The target is a bacterial cupin type-1 domain-containing protein.

Target sequence: MEPIQLTFKDDGNIPNSKLPLLIYKGVFLEDKTDADAMIAHFRNHGWKNAWKNGVYDYHHYHSITHEVIGIYQGHAELMFGGQNGLKVSVEEGDVIVIPAGVGHKRVTQSEDFAVVGAYPNGCDYDIMKGEPGERPTADENIAKVEMPENDPIYGKMEGLLSIWNVEFAH

Starting binder sequence: MEKIYEGVRISYDAEKEQASIENGNVTIRMSYEMLKIVLRTFEEVEGSGEDFLKEEMGFMVRFAKAEVLMSFFRALVAAN

Computed backbone of the complex, before any changes:
């Protein structure tokens, strides 16, 4: 199933990205949805250094890496793209690819809300909050983040590689 | 095919089979097949008036009034 694409303009504090954030709705619902299955699937496609946790309740972005999260329990409302971005309901079975620079935070959640996160090639990550002094260094970092080798769900067949190559600005 | 409503542009690209909804800050894009799923979800929510979980695909209605979005997408589906 093709992901929904969300593109967010720079809001002055959160840089966001020309690359669209990708939402794969219910992509794991027909498979057994659990954290280990998601971690293994992401790892098979080069998205590694996985963790299990929630989503922070403050706006943040990563300037040095892209991120994939998989929701394996519960549901939540997440805000993407900074304070003037978009609030999106997510639930168990959903996967979200967050480009470097795109703001995200948890607004509400079910008691049991839980996610897996992973990064291309197991890259480390920073945490930026849209505060004075972060830019333009954060922008320079974002510009250097490489295209992932694989879509975290579909590998080389479709998804991220097709979409982000088309959205790659010249 | 395009409609503008209160600063929101709703369009469909027949060659790419892709719908777009955009305001000044945010652009949402989805395939025609995903659009049909979204329409089905919206209709379920409106028909029941229920269930927080059935509204999970309803994030587009935070852009424009549901009736405007549904009118455009129904016309698009009827044309294809």
């Amino acid at each position: 199933m093709e992901p929904i694409q969300l593109t967010f303009k720079d809001d002055g504090n959160i840089p966001n990205s020309k690359l669209p954030l990708l939402i794969y709705k219910g992509v794991f619902l027909e498979d057994k949805t659990d954290a280990d299955a998601m971690i293994a699937h992401f790892r098979n496609h080069g998205w590694k250094n996985a963790w299990k946790n929630g989503v922070y309740d403050y706006h943040h972005y990563h300037s040095i890496t892209h991120e994939v999260i998989g929701i394996y329990q519960g549901h939540a409302e997440l805000m993407f793209g900074g304070q003037n971005g978009l609030k999106v309901s997510v639930e168990e079975g959903d996967v979200i690819v967050i480009p470097a620079g795109v703001g995200h935070k948890r607004v509400t959640q079910s008691e049991d809300f839980a996610v897996v996160g992973a990064y291309p090639n197991g890259c480390d990550y920073d945490i930026m909050k849209g505060e004075p002094g972060e830019r333009p260094t954060a922008d320079e970092n974002i510009a250097k983040v490489e295209m992932p080798e694989n879509d975290p769900i579909y590998g080389k067949m479709e998804g991220l590689l097709s979409i982000w190559n088309v959205e790659f600005a010249h | 095919m395009e409609k503008i409503y209160e600063g929101v542009r709703i369009s469909y690209d027949a060659e790419k089979e892709q719908a777009s909804i955009e305001n000044g800050n945010v652009t949402i894009r989805m395939s025609y097949e995903m659009l049909k799923i979204v329409l089905r979800t919206f209709e379920e929510v409106e028909g029941s008036g229920e269930d927080f979980l059935k509204e999970e695909m309803g994030f587009m209605v935070r852009f424009a009034k549901a009736e405007v979005l549904m009118s455009f997408f129904r016309a698009l589906v009827a044309a294809n």

All the structures and shifts in binding described here come from computation, not from measurement.

## Mutant 1

What does A14P/R62F/F63L do to the starting binder?

Prediction: Binding is expected to stay about the same, so the starting design is kept. In the binder's second helix, R62 forms a salt bridge with target E77 but lies near the positive K87, while F63 rests against target L86. F62 gives up both the attraction and the repulsion, which may offset each other, and both new side chains only graze L86. Loop position 14 makes no lasting target contact.

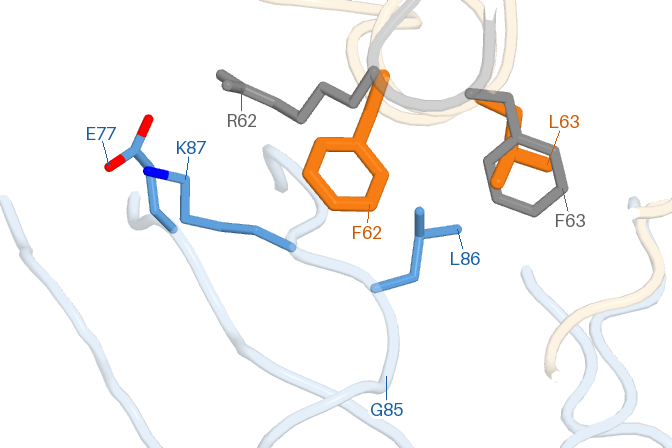
R62F/F63L, with the old side chains in gray, the new ones in orange, and target E77, G85, L86 and K87 in blue. Here and below, any dashes link polar atoms that lie close in one sampled model; the discussion ignores those that don't recur across predictions.

## Mutant 2

How does the binder fare with V26K/R29K/L53E?

Prediction: This mutant is expected to be a weaker binder and is set aside. Originally, V26 on the binder's fourth strand sits against target F8, G85 and L86. Binder R29 pairs its backbone with target Q5 and forms a salt bridge with E167, while binder L53 has no stable contact. The mutant cannot be placed reliably on the target, so its contacts are unknown. Burying a charged lysine in a hydrophobic patch is a plausible cause, but any of the three changes could contribute.

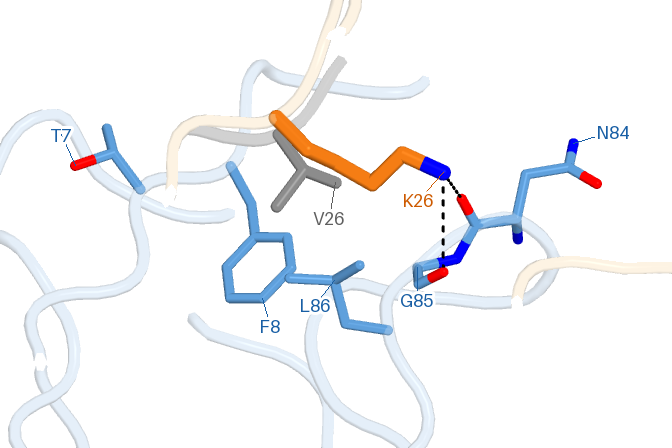
V26K with target T7, F8, N84, G85 and L86.

## Mutant 3

What follows from E56D/M57Q, where a binder loop enters the second helix?

Prediction: The mutant is expected to bind much like the start, which remains the best design so far. Binder E56 forms a salt bridge with target K25 and touches S89 and E91, while binder M57 lies against target I4 and K25. Neither replacement holds a steady contact, and the binder shifts. Its M34, I37 and F59 lose contacts with target M1 or I4, as its F72 and A75 reach target V88 and L86, perhaps in compensation.

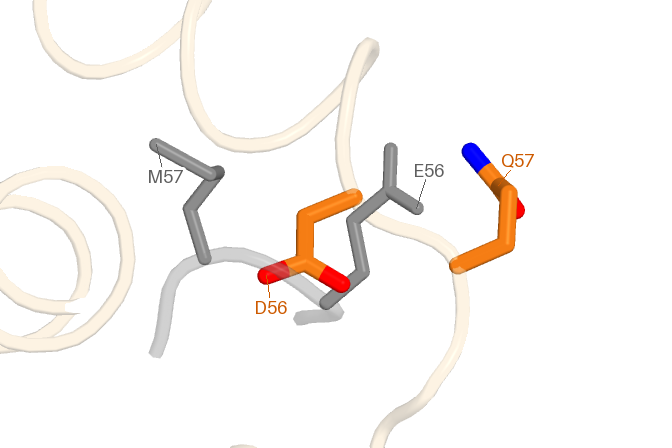
E56D/M57Q, with the old binder superimposed on the new pose and no target residue near enough to draw.

## Mutant 4

Does N25E/I28V/L53R alter binding?

Prediction: Little difference is expected, and the changes are dropped. Binder position 25 hydrogen-bonds to target K9 backbone to backbone, which glutamate does as readily as asparagine. Binder I28 touches target L6 and L86, whereas the shorter valine reaches only L6. Position 53 has no steady partner before or after.

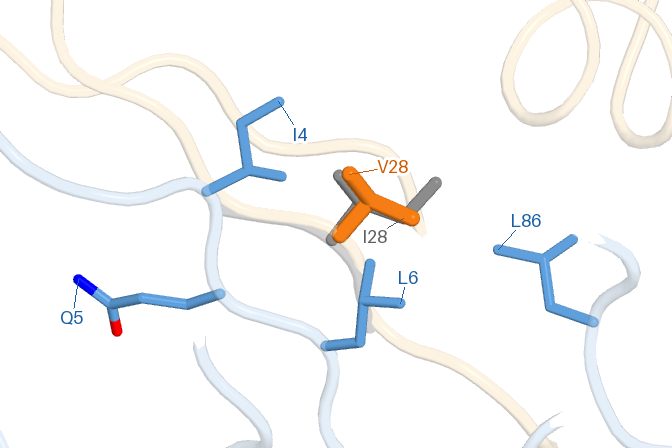
I28V with target I4, Q5, L6 and L86.

## Mutant 5

What about I28L on its own?

Prediction: Expected binding is level with the start, so I28 stays. Leucine branches farther from the backbone, and here it keeps target L6 while trading L86 for I4. Elsewhere, binder M34 loses target I4, and binder N25 and R62 settle against target K9 and L86, respectively. The packing seems to be redistributed with no net gain.

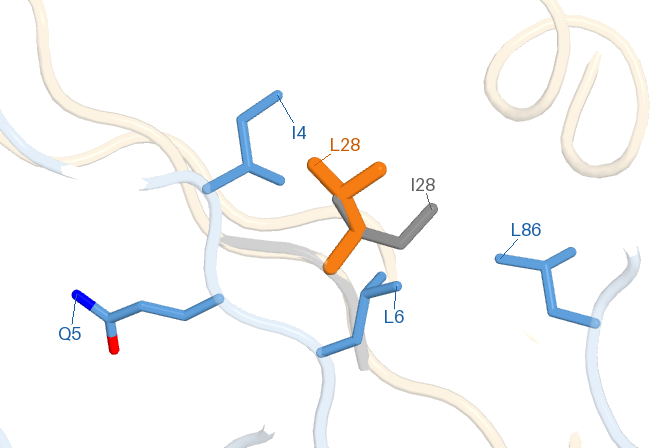
I28L with target I4, Q5, L6 and L86.

## Mutant 6

How does Y12F, in the binder's second strand, affect binding?

Prediction: The mutant is expected to be an equivalent binder and is not kept. Neither ring makes lasting contact with the target, so removing the hydroxyl presumably leaves the interface alone.

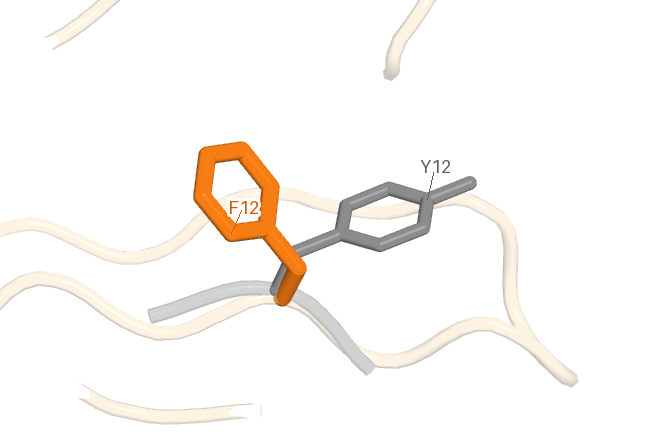
Y12F, with no target residue close enough to show.

## Mutant 7

Where does V26Y/M34V leave the design?

Prediction: It is expected to bind about as well as the start, which stays in place. Binder Y26 covers target F8, G85 and L86 as valine does, and V34 in the first helix retains methionine's contacts with target M1 and I4. The backbone hydrogen bond from binder G24 to target K9 disappears, as does the contact of binder I37 with target M1, at no evident net cost.

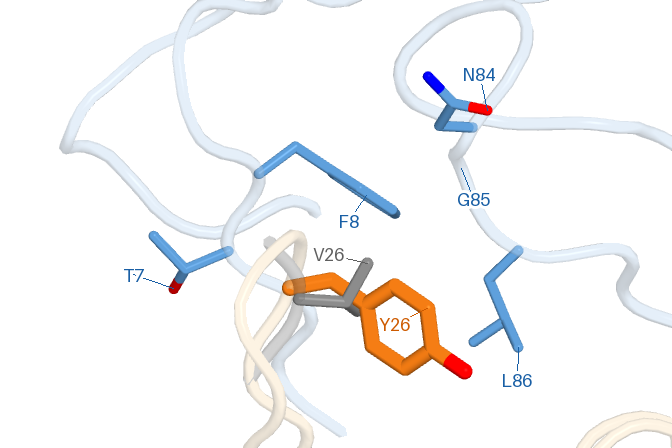
V26Y from the double mutant, with target T7, F8, N84, G85 and L86.

## Mutant 8

And what does V26Y do alone?

Prediction: No real shift in binding is expected, and V26 is retained. Tyrosine again lies on target F8, G85 and L86. Binder G24 loses its bond to target K9, while binder E55 gains a backbone hydrogen bond to target S89. The patch apparently has room for a ring without rewarding it.

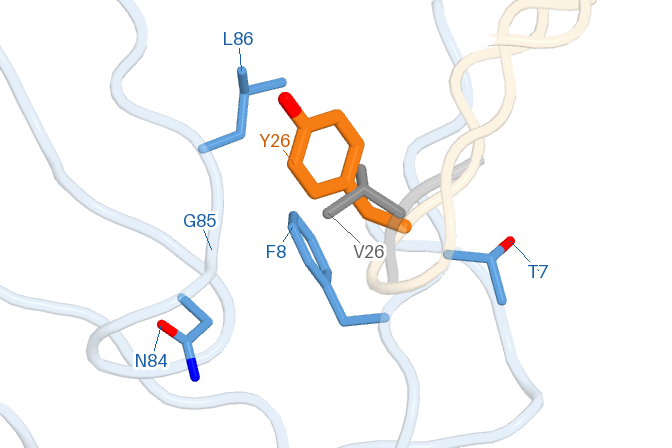
V26Y alone, with target T7, F8, N84, G85 and L86.

## Mutant 9

What is the effect of R62N?

Prediction: The result is expected to be a comparable binder, so R62 stays. Asparagine loses the salt bridge to target E77 and only brushes K87. It also removes a positive charge beside that lysine, which may explain why the lost bridge costs so little.

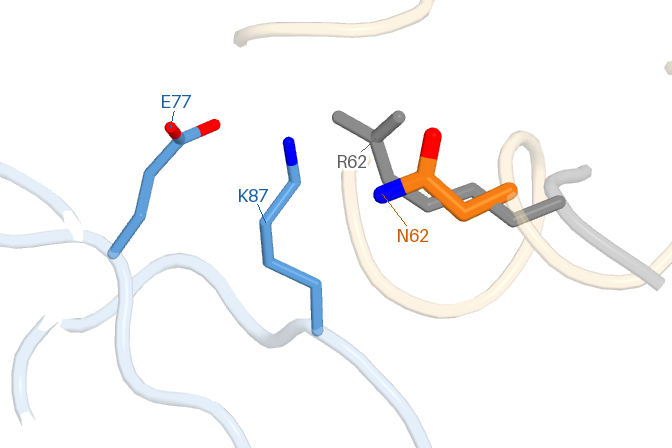
R62N with target E77 and K87.

## Mutant 10

Does F59Y, in the binder's second helix, make a difference?

Prediction: Binding is expected to hold steady, and the change is left behind. Both rings nestle among target I4, L86 and V88. The aromatic surface probably does the work against these hydrophobic side chains, with the hydroxyl adding little.

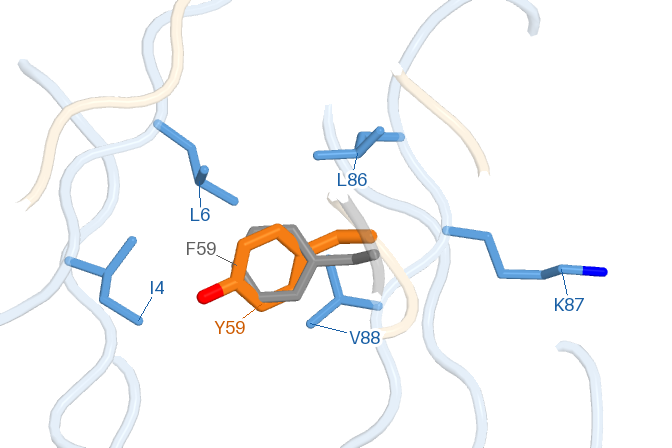
F59Y with target I4, L6, L86, K87 and V88.

## Mutant 11

How does V26I/E56N compare with the best design so far?

Prediction: The two are expected to bind similarly, so the start is kept. Binder I26 occupies valine's patch of target F8, G85 and L86. N56 has no stable contact, giving up the salt bridge to target K25 but also taking a negative charge away from target E91 and D94. Those effects may roughly cancel.

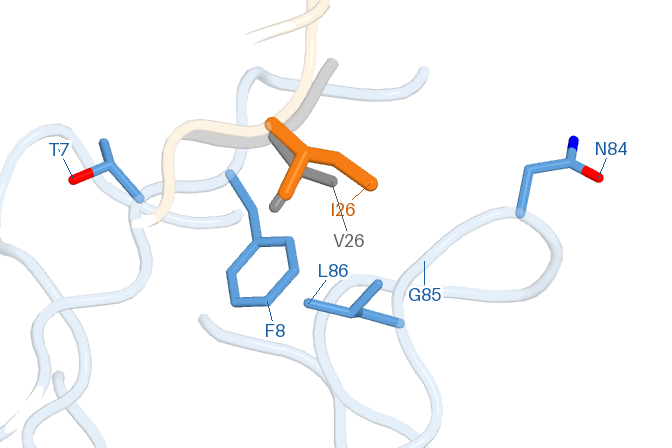
V26I with target T7, F8, N84, G85 and L86.

## Mutant 12

What happens with E56G/M57Y?

Prediction: This mutant is expected to be a much stronger binder and becomes the best design so far. Binder G56 replaces the salt bridge to target K25 with a backbone hydrogen bond, and brings no charge near target E91 and D94. Y57 lies against target I4 and K25, as methionine does. Binder R62 also gains packing against target L86 and a hydrogen bond to the backbone of K87.

A broad ring may cover I4 and the hydrocarbon stem of K25 better, while glycine may let the loop fit more closely. Removing the charge is probably not the whole explanation, since the mutant carrying E56N shows no gain. Neither change is tried alone, so the credit belongs to the pair.

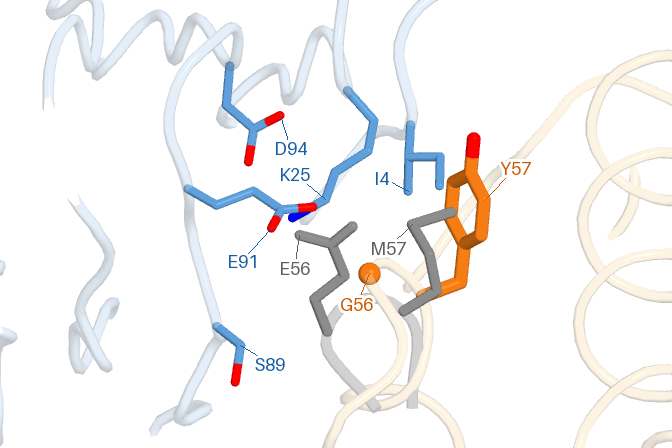
E56G/M57Y with target I4, K25, S89, E91 and D94.

## Mutant 13

With E56G/M57Y in place, what does F63M do?

Prediction: A stronger binder is expected, and F63M is carried forward. Both side chains rest against target L86 from the second helix, so the contacts alone do not explain the gain. Flexible methionine may fit around the leucine more comfortably than a rigid ring.

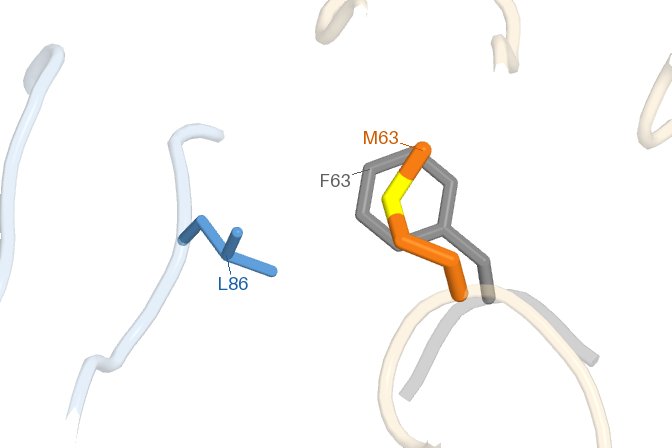
F63M with target L86.

## Mutant 14

How does the design respond to G47A/E55D/K65P?

Prediction: It is expected to be a stronger binder than the best design so far, and all three changes are kept. The contacts offer little explanation. Binder positions 47 and 65 have no steady target partner before or after, and D55 only skims target S89, where E55 has no lasting contact. Binder R62 even loses its hydrogen bond to the backbone of target K87. Alanine in the first helix and proline in a loop may stiffen the binder, but their effects cannot be separated from that of E55D.

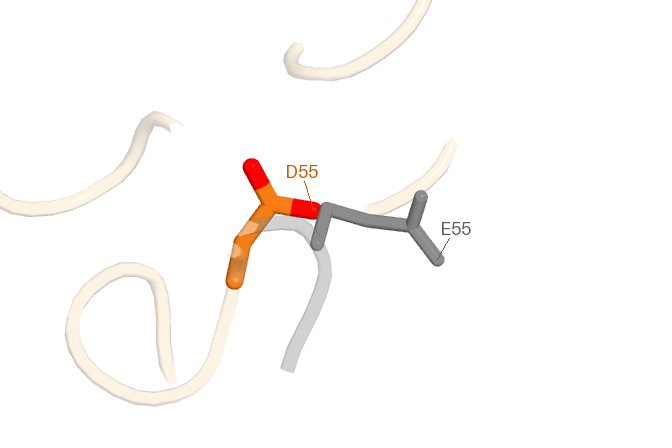
E55D, with no target residue near enough to be drawn.

## Mutant 15

What comes of adding R62Q/M63Q?

Prediction: Binding is expected to be largely unchanged, and neither change is adopted. Like arginine, binder Q62 leans on target L86 and K87. It loses the E77 salt bridge, but avoids the repulsion from K87 and hydrogen-bonds to its backbone. Binder Q63 lets go of target L86. Elsewhere, binder I37 and F59 pick up target M1 and L6, while binder V26 loses target G85 and binder G56 loses its bond to K25. The gains and losses appear to balance.

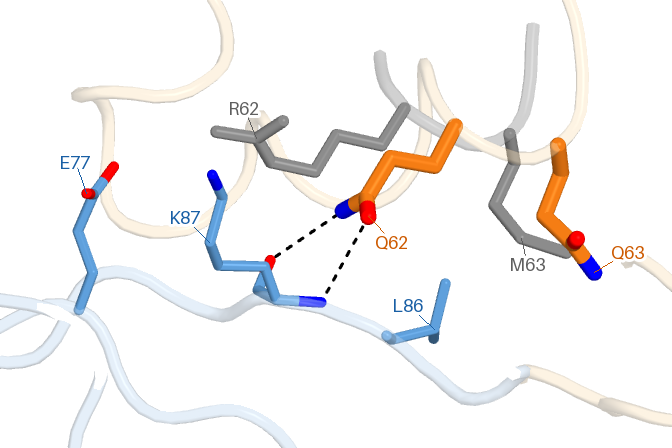
R62Q/M63Q with target E77, L86 and K87.

## Mutant 16

Does R29Q, on the binder's fourth strand, affect binding?

Prediction: The mutant is expected to match the best design so far, which keeps R29. Both residues lie against target Q5 and pair with its backbone. The starting design's salt bridge to target E167 is already absent, so the positive charge probably has little to offer here.

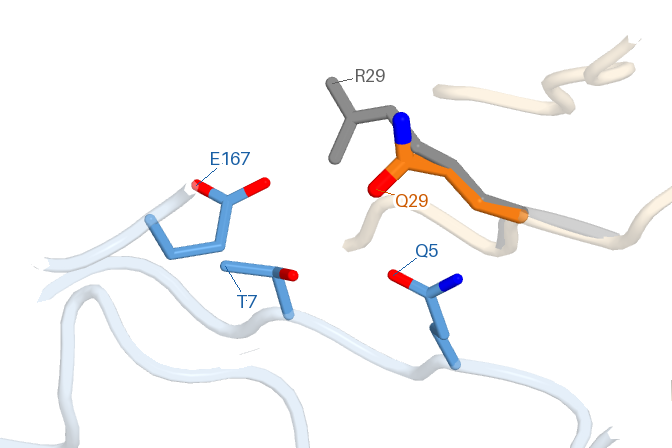
R29Q with target Q5, T7 and E167.

## Mutant 17

What does I28F/S31N do on that same strand?

Prediction: A weaker binder is expected, so both changes are discarded. Binder F28 keeps target L6 but exchanges L86 for I4, and N31 sits against target E2, which serine only grazes. Binder M34, F59 and M60 all lose target I4, although binder I37 gains target M1. The bulky ring may crowd its neighbors away from I4, since the smaller leucine makes the same exchange without a penalty. A contribution from S31N cannot be excluded.

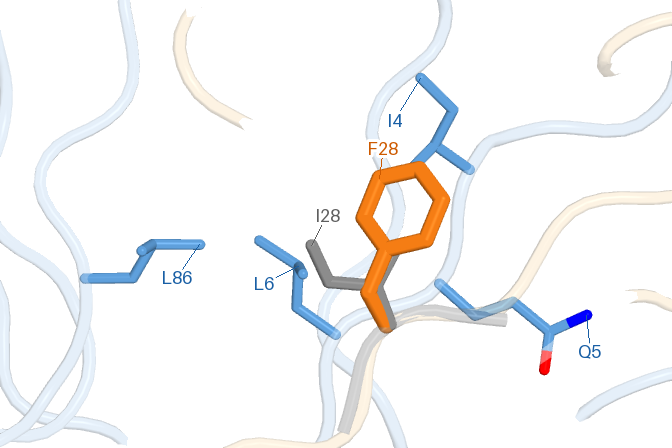
I28F with target I4, Q5, L6 and L86.

## What the target wants

The best design overall is mutant 14, which carries G47A/E55D/E56G/M57Y/F63M/K65P and is expected to be a much stronger binder than the start.

Final binder sequence: MEKIYEGVRISYDAEKEQASIENGNVTIRMSYEMLKIVLRTFEEVEASGEDFLKDGYGFMVRMAPAEVLMSFFRALVAAN

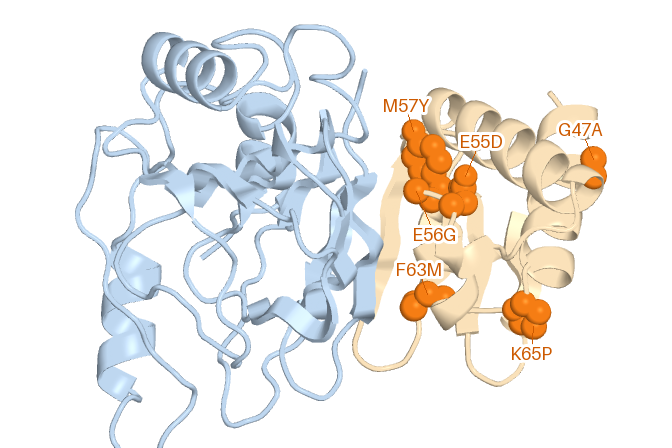
The whole final complex, with the target in pale blue, the binder in pale orange, and side chains that differ from the start as orange spheres.

The predictions favor a binder that pairs a strand with the target's N-terminal strand and covers the hydrophobic surface beside it. Binder N25, T27 and R29 bond to the backbones of target K9, T7 and Q5, and positions 25 and 29 tolerate other polar side chains. Position 26 suits an uncharged, largely hydrophobic residue against target F8 and L86, with valine, isoleucine and tyrosine all serving. Position 28 suits a modest aliphatic side chain against target L6.

The helices complete the cover, with binder M34 and M60 on target I4 and an aromatic ring at 59 among target I4, L86 and V88. The largest predicted gain comes from glycine at 56 together with tyrosine at 57, beside target K25 and I4. Methionine is favored over phenylalanine at 63, and G47A/E55D/K65P helps as a group. The salt bridges from binder positions 29, 56 and 62 appear dispensable.

The predictions caution against a charge at binder position 26 and a bulky ring at 28, though both warnings are inferred from mutants with more than one change.